Ranking variants of a minibinder against a Marinobacterium dehydrogenase

The target was a dehydrogenase from Marinobacterium.

Target sequence: MTDFHTYHLNLLKLAYNNLIKQPPFDDPAITSVDAEFLEQFAALTEGFEQHEPWVYEEGPLLISRLVRAYPHLVHLVARDLFWLFGGDCLHHMPDEELALFSQLDEARAEAERKGEAFDYLAERTRLFN

Starting binder sequence: HLSPEEVKELEEEFDEELEEAIEALREAQARGASEEELEEAEEAIRELHKEIVEILDAAEAENLRAGDLKTARMIDKYLNSVALKAYFTIH

Predicted structure:
């Protein structure tokens, strides 16, 4: 069973680990601008792990920077993270995908109202099959 | 450098071109076009995005040099929107 928080934390960690293996981040001569992006991504990951609320203000900004500055790497960041942080990127997500994420969130909220455990990974896998 | 009005006019023109390119991809998908035809439609979107970036990055830089931070921020927001639209359309 993988809950909502663990599911998304694992995606953040996976994205970070994949990003650091790619240009420009794998270069020993990494610029301070590119290094700052990695530091912000690591800080976002730690803040999310600690349930810090500022991640929902900074997360969308970091995603926008990823899309603008590193378009060749966007595919390494799961679409779930675009949904999680929201912001401008939701205006561009396909309606079918928005509906699936909305259904997943509604199922989680229903389980919470009933005091039931919710296997987020299992339900996400079922809906997106 | 560009005024806010000139930026909006340029964005409207780019939006029209983007909508046409996106619709062409959607129509090809709906009729079951070949993989090659779909790739060509996707490439047309990427080329248009590249053109928009080349023009508007230059305009943003000109507005920053002129001290017009408000208009430069307008351009930056539009470029972010275009990048997201292109990504979600192709992927």
């Amino acid at each position: 069973m993988t809950d909502f928080h663990t599911y998304h934390l694992n995606l953040l960690k996976l994205a970070y680990n994949n990003l650091i293996k790619q240009p420009p981040f794998d270069d020993p001569a990494i610029t301070s601008v590119d290094a700052e992006f990695l530091e912000q991504f690591a800080a976002l990951t730690e803040g999310f792990e600690q349930h810090e609320p500022w991640v929902y203000e900074e997360g969308p900004l970091l995603i926008s920077r990823l899309v603008r500055a590193y378009p060749h790497l966007v595919h390494l960041v799961a679409r779930d993270l675009f949904w999680l942080f929201g912001g401008d990127c939701l205006h561009h997500m396909p309606d079918e995908e928005l509906a699936l994420f909305s259904q997943l969130d509604e199922a989680r909220a229903e389980a919470e109202r009933k005091g039931e455990a919710f296997d987020y990974l299992a339900e996400r896998t079922r809906l997106f099959n | 450098h560009l005024s806010p009005e000139e930026v909006k006019e340029l964005e409207e023109e780019f939006d029209e071109e983007l909508e046409e390119a996106i619709e062409a991809l959607r129509e090809a998908q709906a009729r079951g076009a070949s993989e090659e035809e779909l790739e060509e439609a996707e490439e047309a979107i990427r080329e248009l995005h590249k053109e928009i970036v080349e023009i508007l990055d230059a305009a943003e830089a000109e507005n920053l040099r002129a001290g017009d931070l408000k208009t430069a921020r307008m351009i930056d927001k539009y470029l972010n929107s275009v990048a997201l639209k292109a990504y979600f359309t192709i992927h």

All structures and effects on binding were predicted by computer, and none was measured.

1. The first variant combined L69Y and K85R in helix 3 of the binder. Leu69 had no lasting contact with the target, while Lys85 lay against target His92. Compared with the starting design, predicted binding was judged equivalent. Tyr69 made no lasting contact either, and Arg85 only grazed His92, suggesting that this contact mattered little. Neither substitution was kept.

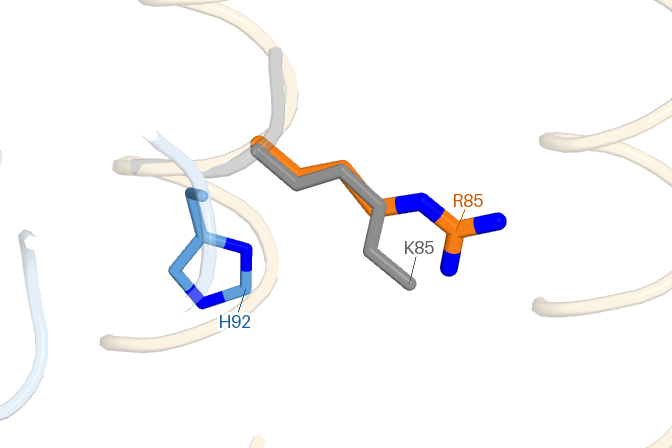
K85R beside target His92, with the old side chain in gray, the new one in orange and the target in blue. Here and below, any dashes link polar atoms that lie close in one sampled model; the text counts only contacts that most of the models share.

2. N63A replaced a helix 2 asparagine that did not engage the target, and N80D replaced one in helix 3 that hydrogen-bonded to target Arg68. With both made, predicted binding went down, and the variant could not be placed reliably on the target. An aspartate near an arginine might have seemed attractive, but the binder's Asp57, Glu60 and Asp76 already formed salt bridges with Arg68. Another negative charge may have repelled them, although N63A could also have contributed. The starting design stayed.

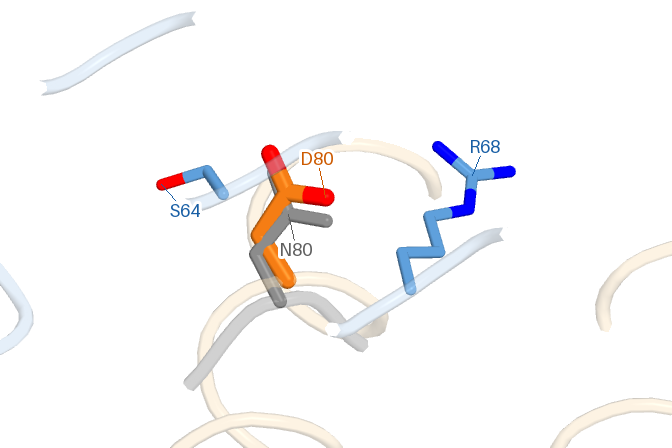
N80D with target Ser64 and Arg68.

3. A83L enlarged a helix 3 alanine that rested on target Val67. Relative to the starting design, computed affinity decreased, and the substitution was dropped. No dependable binding arrangement emerged, but leucine plausibly needed more room than this part of the interface offered.

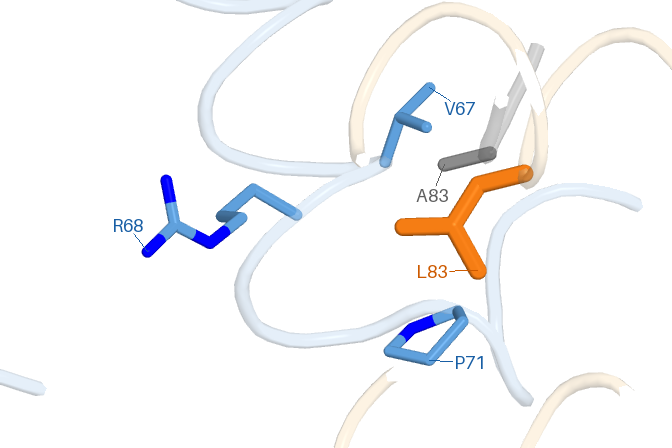
A83L with target Val67, Arg68 and Pro71.

4. L79Q and L84F changed two leucines in helix 3. Leu79 had touched target Arg68, and Leu84 had touched target Val67, Asp88, Cys89 and His92. This variant was expected to bind more strongly than the starting design. Gln79 stayed against Arg68, which binder Ala83 now also reached. Phe84 gave up Asp88, kept the other contacts and extended to target Ile63 and Ser64. Its broad ring may have covered this surface better, though the two substitutions were not separated. Both were carried forward.

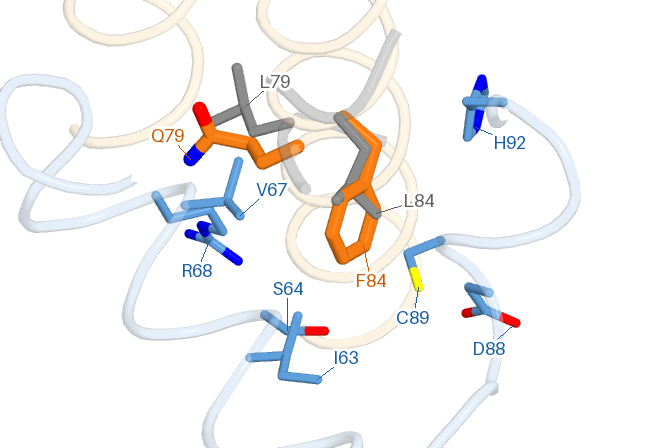
L84F and L79Q with target Ile63, Ser64, Val67, Arg68, Asp88, Cys89 and His92.

5. D76S replaced a helix 3 aspartate that held target Arg68 through a salt bridge and a backbone hydrogen bond. The result was a weaker predicted binder than the best design so far, and it was set aside. Ser76 still hydrogen-bonded to Arg68, while binder Ser81 gained a hydrogen bond to target His92 and binder Phe84 reached target Phe82. These gains apparently did not make up for the lost charge pairing.

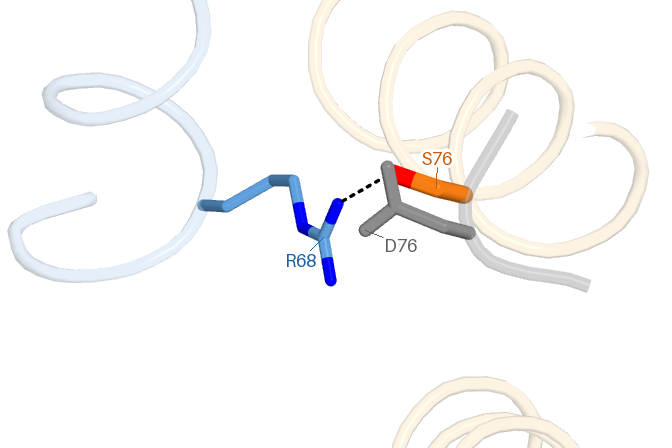
D76S with target Arg68.

6. A83F and F84L moved the phenylalanine one position along helix 3. Ala83 had contacted target Val67 and Arg68, and Phe84 had covered target Ile63, Ser64, Val67, Cys89 and His92. Following these substitutions, the binder was predicted to bind more weakly, and its placement was uncertain. Crowding at position 83 would agree with A83L, but removing the ring at 84 could have mattered too. Neither was retained.

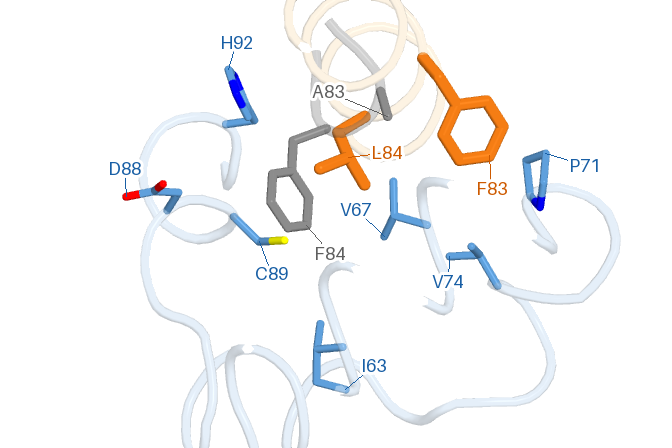
F84L and A83F with target Ile63, Val67, Pro71, Val74, Asp88, Cys89 and His92.

7. Y87Q and F88Q replaced two aromatic residues late in helix 3. Tyr87 had lain against target Val74, Arg79 and Phe82, also hydrogen-bonding to Arg79. Phe88 had met target Arg79, Phe82, Cys89, His92, Met93 and Pro94. Against the best design so far, modelled binding was judged far worse, with no trustworthy structure for the complex. Flexible, polar glutamines were probably poor replacements for rings on this largely nonpolar patch. The pair was discarded.

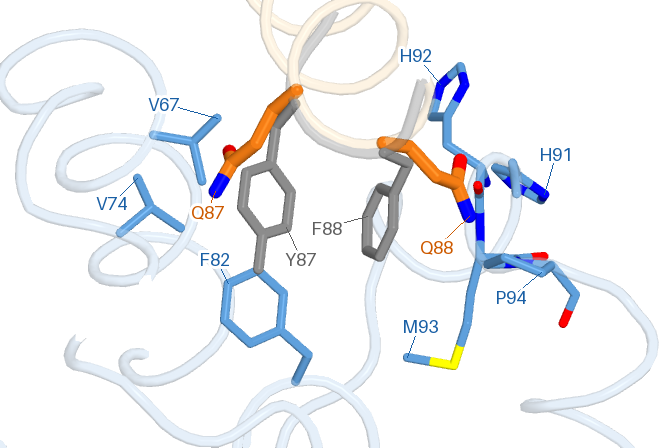
F88Q and Y87Q, laid onto the earlier design's pose, with target Val67, Val74, Phe82, His91, His92, Met93 and Pro94.

8. N80H and F84I lay one turn apart in helix 3. Asn80 had touched and hydrogen-bonded to target Arg68, while Phe84 had spanned target Ile63, Ser64, Val67, Cys89 and His92. When both were introduced, predicted binding fell sharply, and they were not kept. The variant had no reliable bound position, and this comparison alone could not divide the loss between them.

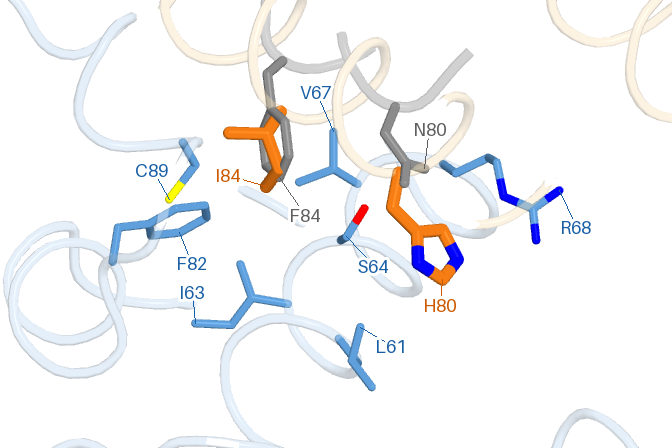
F84I and N80H with target Leu61, Ile63, Ser64, Val67, Arg68, Phe82 and Cys89.

9. F84I was then made alone, removing the same ring from the surface around target Val67 and Cys89. Computed affinity decreased greatly from the best design so far, again without a dependable placement. F84I was thus enough for a large loss without N80H. Isoleucine is hydrophobic, but it is smaller and branches close to the backbone, so shape and reach probably mattered here. Phe84 stayed.

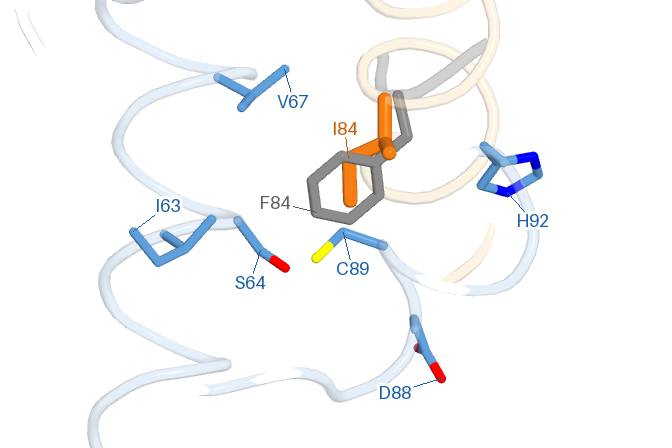
F84I with target Ile63, Ser64, Val67, Asp88, Cys89 and His92.

10. H49R and K50N changed neighbors in helix 2, neither of which had been in regular contact with the target. The variant was expected to bind much more strongly than the best design so far. Arg49 hydrogen-bonded to the backbone of target Val67 and Arg68 and rested against Arg68 and Pro71, whereas Asn50 made no lasting contact. Arginine's length and hydrogen-bond donors made H49R the likelier cause, although it was not tried alone. Both were carried forward.

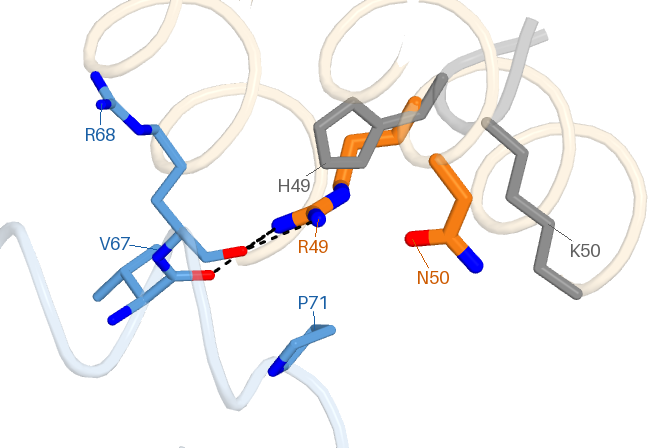
H49R and K50N with target Val67, Arg68 and Pro71.

11. S81W and Y87F both fell in helix 3. In the best design so far, Ser81 hydrogen-bonded to target His92, and Tyr87 touched target Val74 and Arg79. The variant came out as a far weaker predicted binder and was dropped. Trp81 leaned on His92 without the hydrogen bond, Phe87 kept only Val74, and binder Arg49 stopped packing against target Arg68. Losing either hydroxyl group, or adding tryptophan's bulk, could have been responsible.

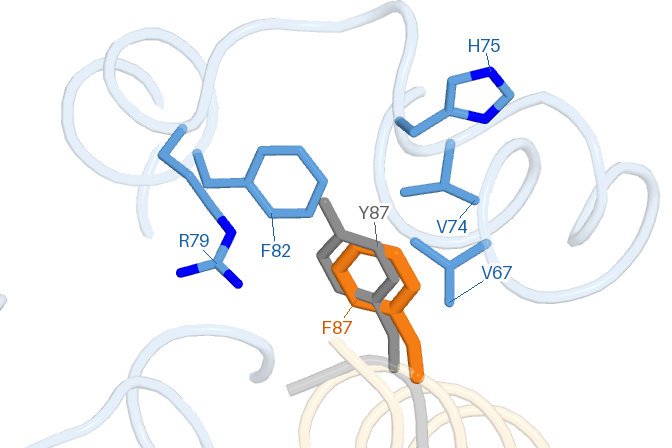
Y87F with target Val67, Val74, His75, Arg79 and Phe82.

12. N80Y and F84S altered the helix 3 asparagine bonded to target Arg68 and the ring lying over target Ile63, Ser64, Val67, Phe82, Cys89 and His92. Afterward, the binder was predicted to bind far more weakly, and its position on the target was unresolved. Small, polar serine presumably left the ring's site uncovered, while tyrosine may have crowded Arg68. Neither substitution was adopted.

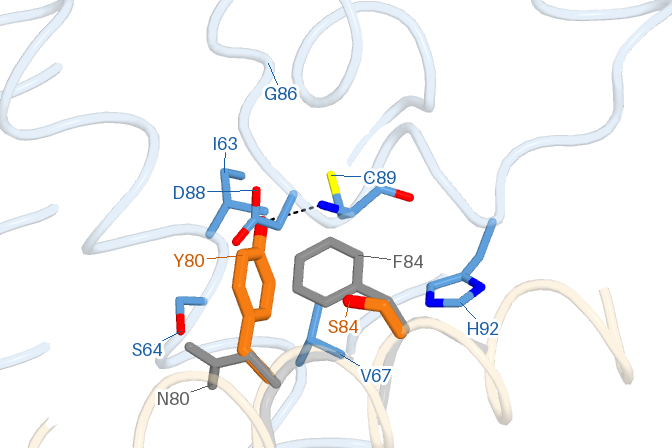
F84S and N80Y with target Ile63, Ser64, Val67, Gly86, Asp88, Cys89 and His92.

13. E60D shortened a helix 2 glutamate that formed a salt bridge with target Arg68, and F84Y added a hydroxyl to the ring on the target's Ile63 and Phe82 patch. Set against the best design so far, predicted binding was judged worse. Asp60 lost steady contact with the target. Tyr84 hydrogen-bonded to the backbone of target Ser64 and touched Asp88, but left Ile63 and Phe82. Either the shorter acid or the ring's lost nonpolar contacts could explain the decline, and both substitutions were dropped.

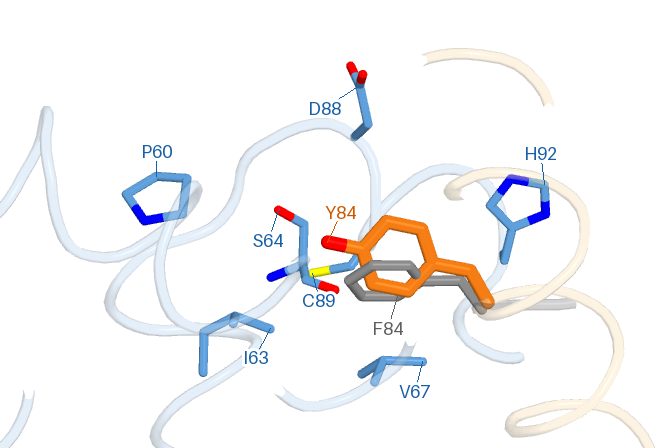
F84Y with target Pro60, Ile63, Ser64, Val67, Asp88, Cys89 and His92.

14. Q79A trimmed the helix 3 glutamine lying against target Arg68. With this single substitution, predicted binding rose sharply over the best design so far. Ala79 still touched Arg68, and binder Arg49 no longer packed against it, so the contacts did not explain the gain. Alanine favors helices and may have left more room around Arg68. The substitution was carried forward.

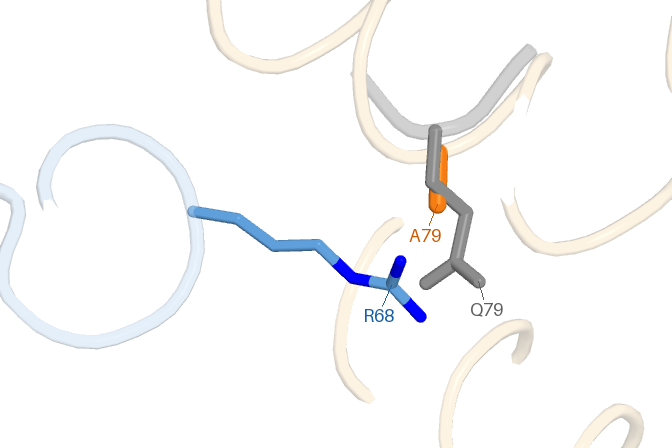
Q79A with target Arg68.

15. H91N changed the binder's last residue, which sat in a loop and made a backbone hydrogen bond to target Arg79. Computed affinity was maintained at about the level of the best design so far. Asn91 made the same bond, as might be expected of a backbone interaction. The binder kept its histidine.

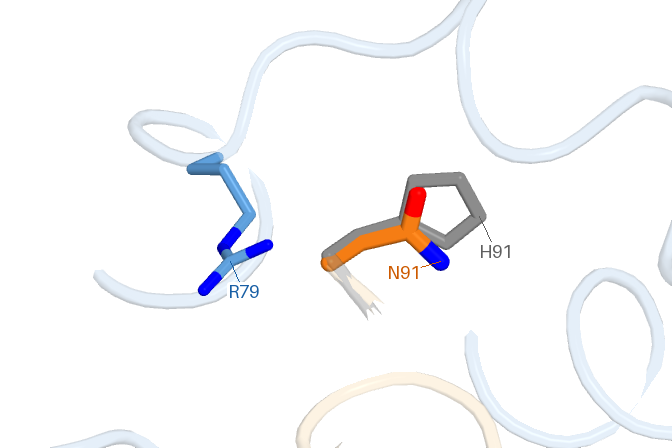
H91N with target Arg79.

16. F88W enlarged the helix 3 ring that contacted target Arg79, Phe82, Cys89, His92 and Met93. This variant was expected to bind much more weakly than the best design so far. Trp88 reached target Pro94 and traded packing on Cys89 for a hydrogen bond to its backbone, while binder Tyr87 lost its packing against Arg79. The larger ring may have disturbed its neighbor's fit, at a cost the new bond could not repay. Phe88 stayed.

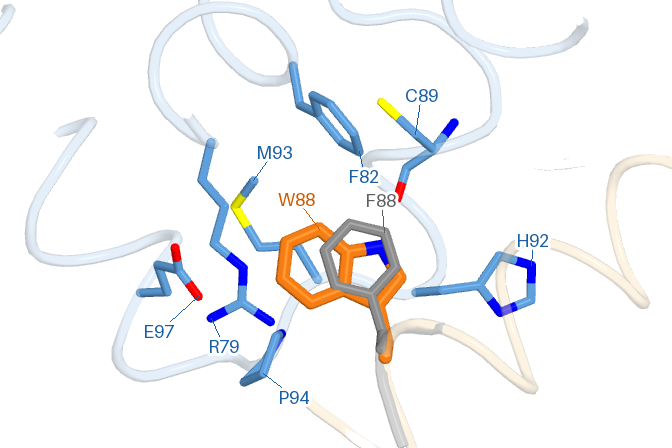
F88W with target Arg79, Phe82, Cys89, His92, Met93, Pro94 and Glu97.

17. R49W in helix 2 was paired with F88N in helix 3. Arg49 had bonded to the backbone of target Val67 and Arg68 and touched Pro71, and Phe88 had occupied the patch around target Phe82 and Met93. Following the substitutions, modelled binding was far weaker. Trp49 touched Val67 and Pro71 but bonded only to the Val67 backbone. Asn88 hydrogen-bonded to target Arg79 and packed only against target His92. Elsewhere, binder Val53, Asn80 and His91 gained contacts with target Arg68, Asp88 and Arg79, respectively. Lost aromatic packing was a plausible cause, though R49W may have shared in it. Neither was kept.

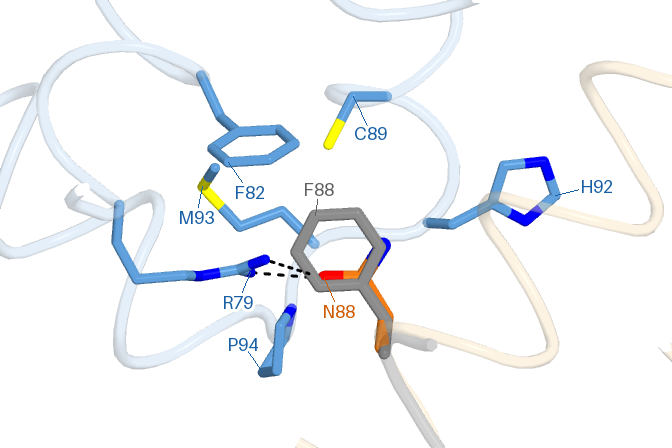
F88N with target Arg79, Phe82, Cys89, His92, Met93 and Pro94.

The best design overall was variant 14, which differed from the start by H49R, K50N, L79A and L84F. Its predicted binding was far better than the starting design's, and its interface was modelled with confidence.

Final binder sequence: HLSPEEVKELEEEFDEELEEAIEALREAQARGASEEELEEAEEAIRELRNEIVEILDAAEAENLRAGDLKTARMIDKYANSVAFKAYFTIH

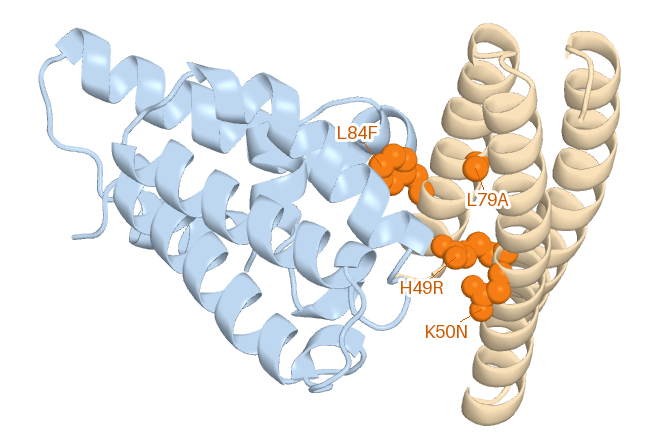
The whole final complex, with the target in pale blue, the binder in pale orange and side chains that differ from the start as orange spheres.

The predictions favored a binder that surrounded target Arg68 with the acids Asp57, Glu60 and Asp76 and a neutral hydrogen-bonding Asn80. Beside these, they favored small alanines at binder positions 79 and 83, and an arginine at 49 reaching the target backbone. The nonpolar surface was best served by the binder's aromatic residues: Phe84 over target Ile63, Val67 and Cys89, Tyr87 against target Val74, Arg79 and Phe82, and Phe88 against target Phe82, His92 and Met93. Binder positions 69, 85 and 91 tolerated the substitutions tried.

Single substitutions argued against removing the charge at binder position 76, adding bulk at 83, or placing isoleucine at 84 or tryptophan at 88. Paired substitutions argued, less directly, against shortening Glu60, replacing Asn80 or Tyr87, enlarging Ser81, and putting polar side chains at 84 or 88. At those two aromatic positions, the predictions favored a well-fitted phenylalanine over every variant that offered an extra hydrogen bond.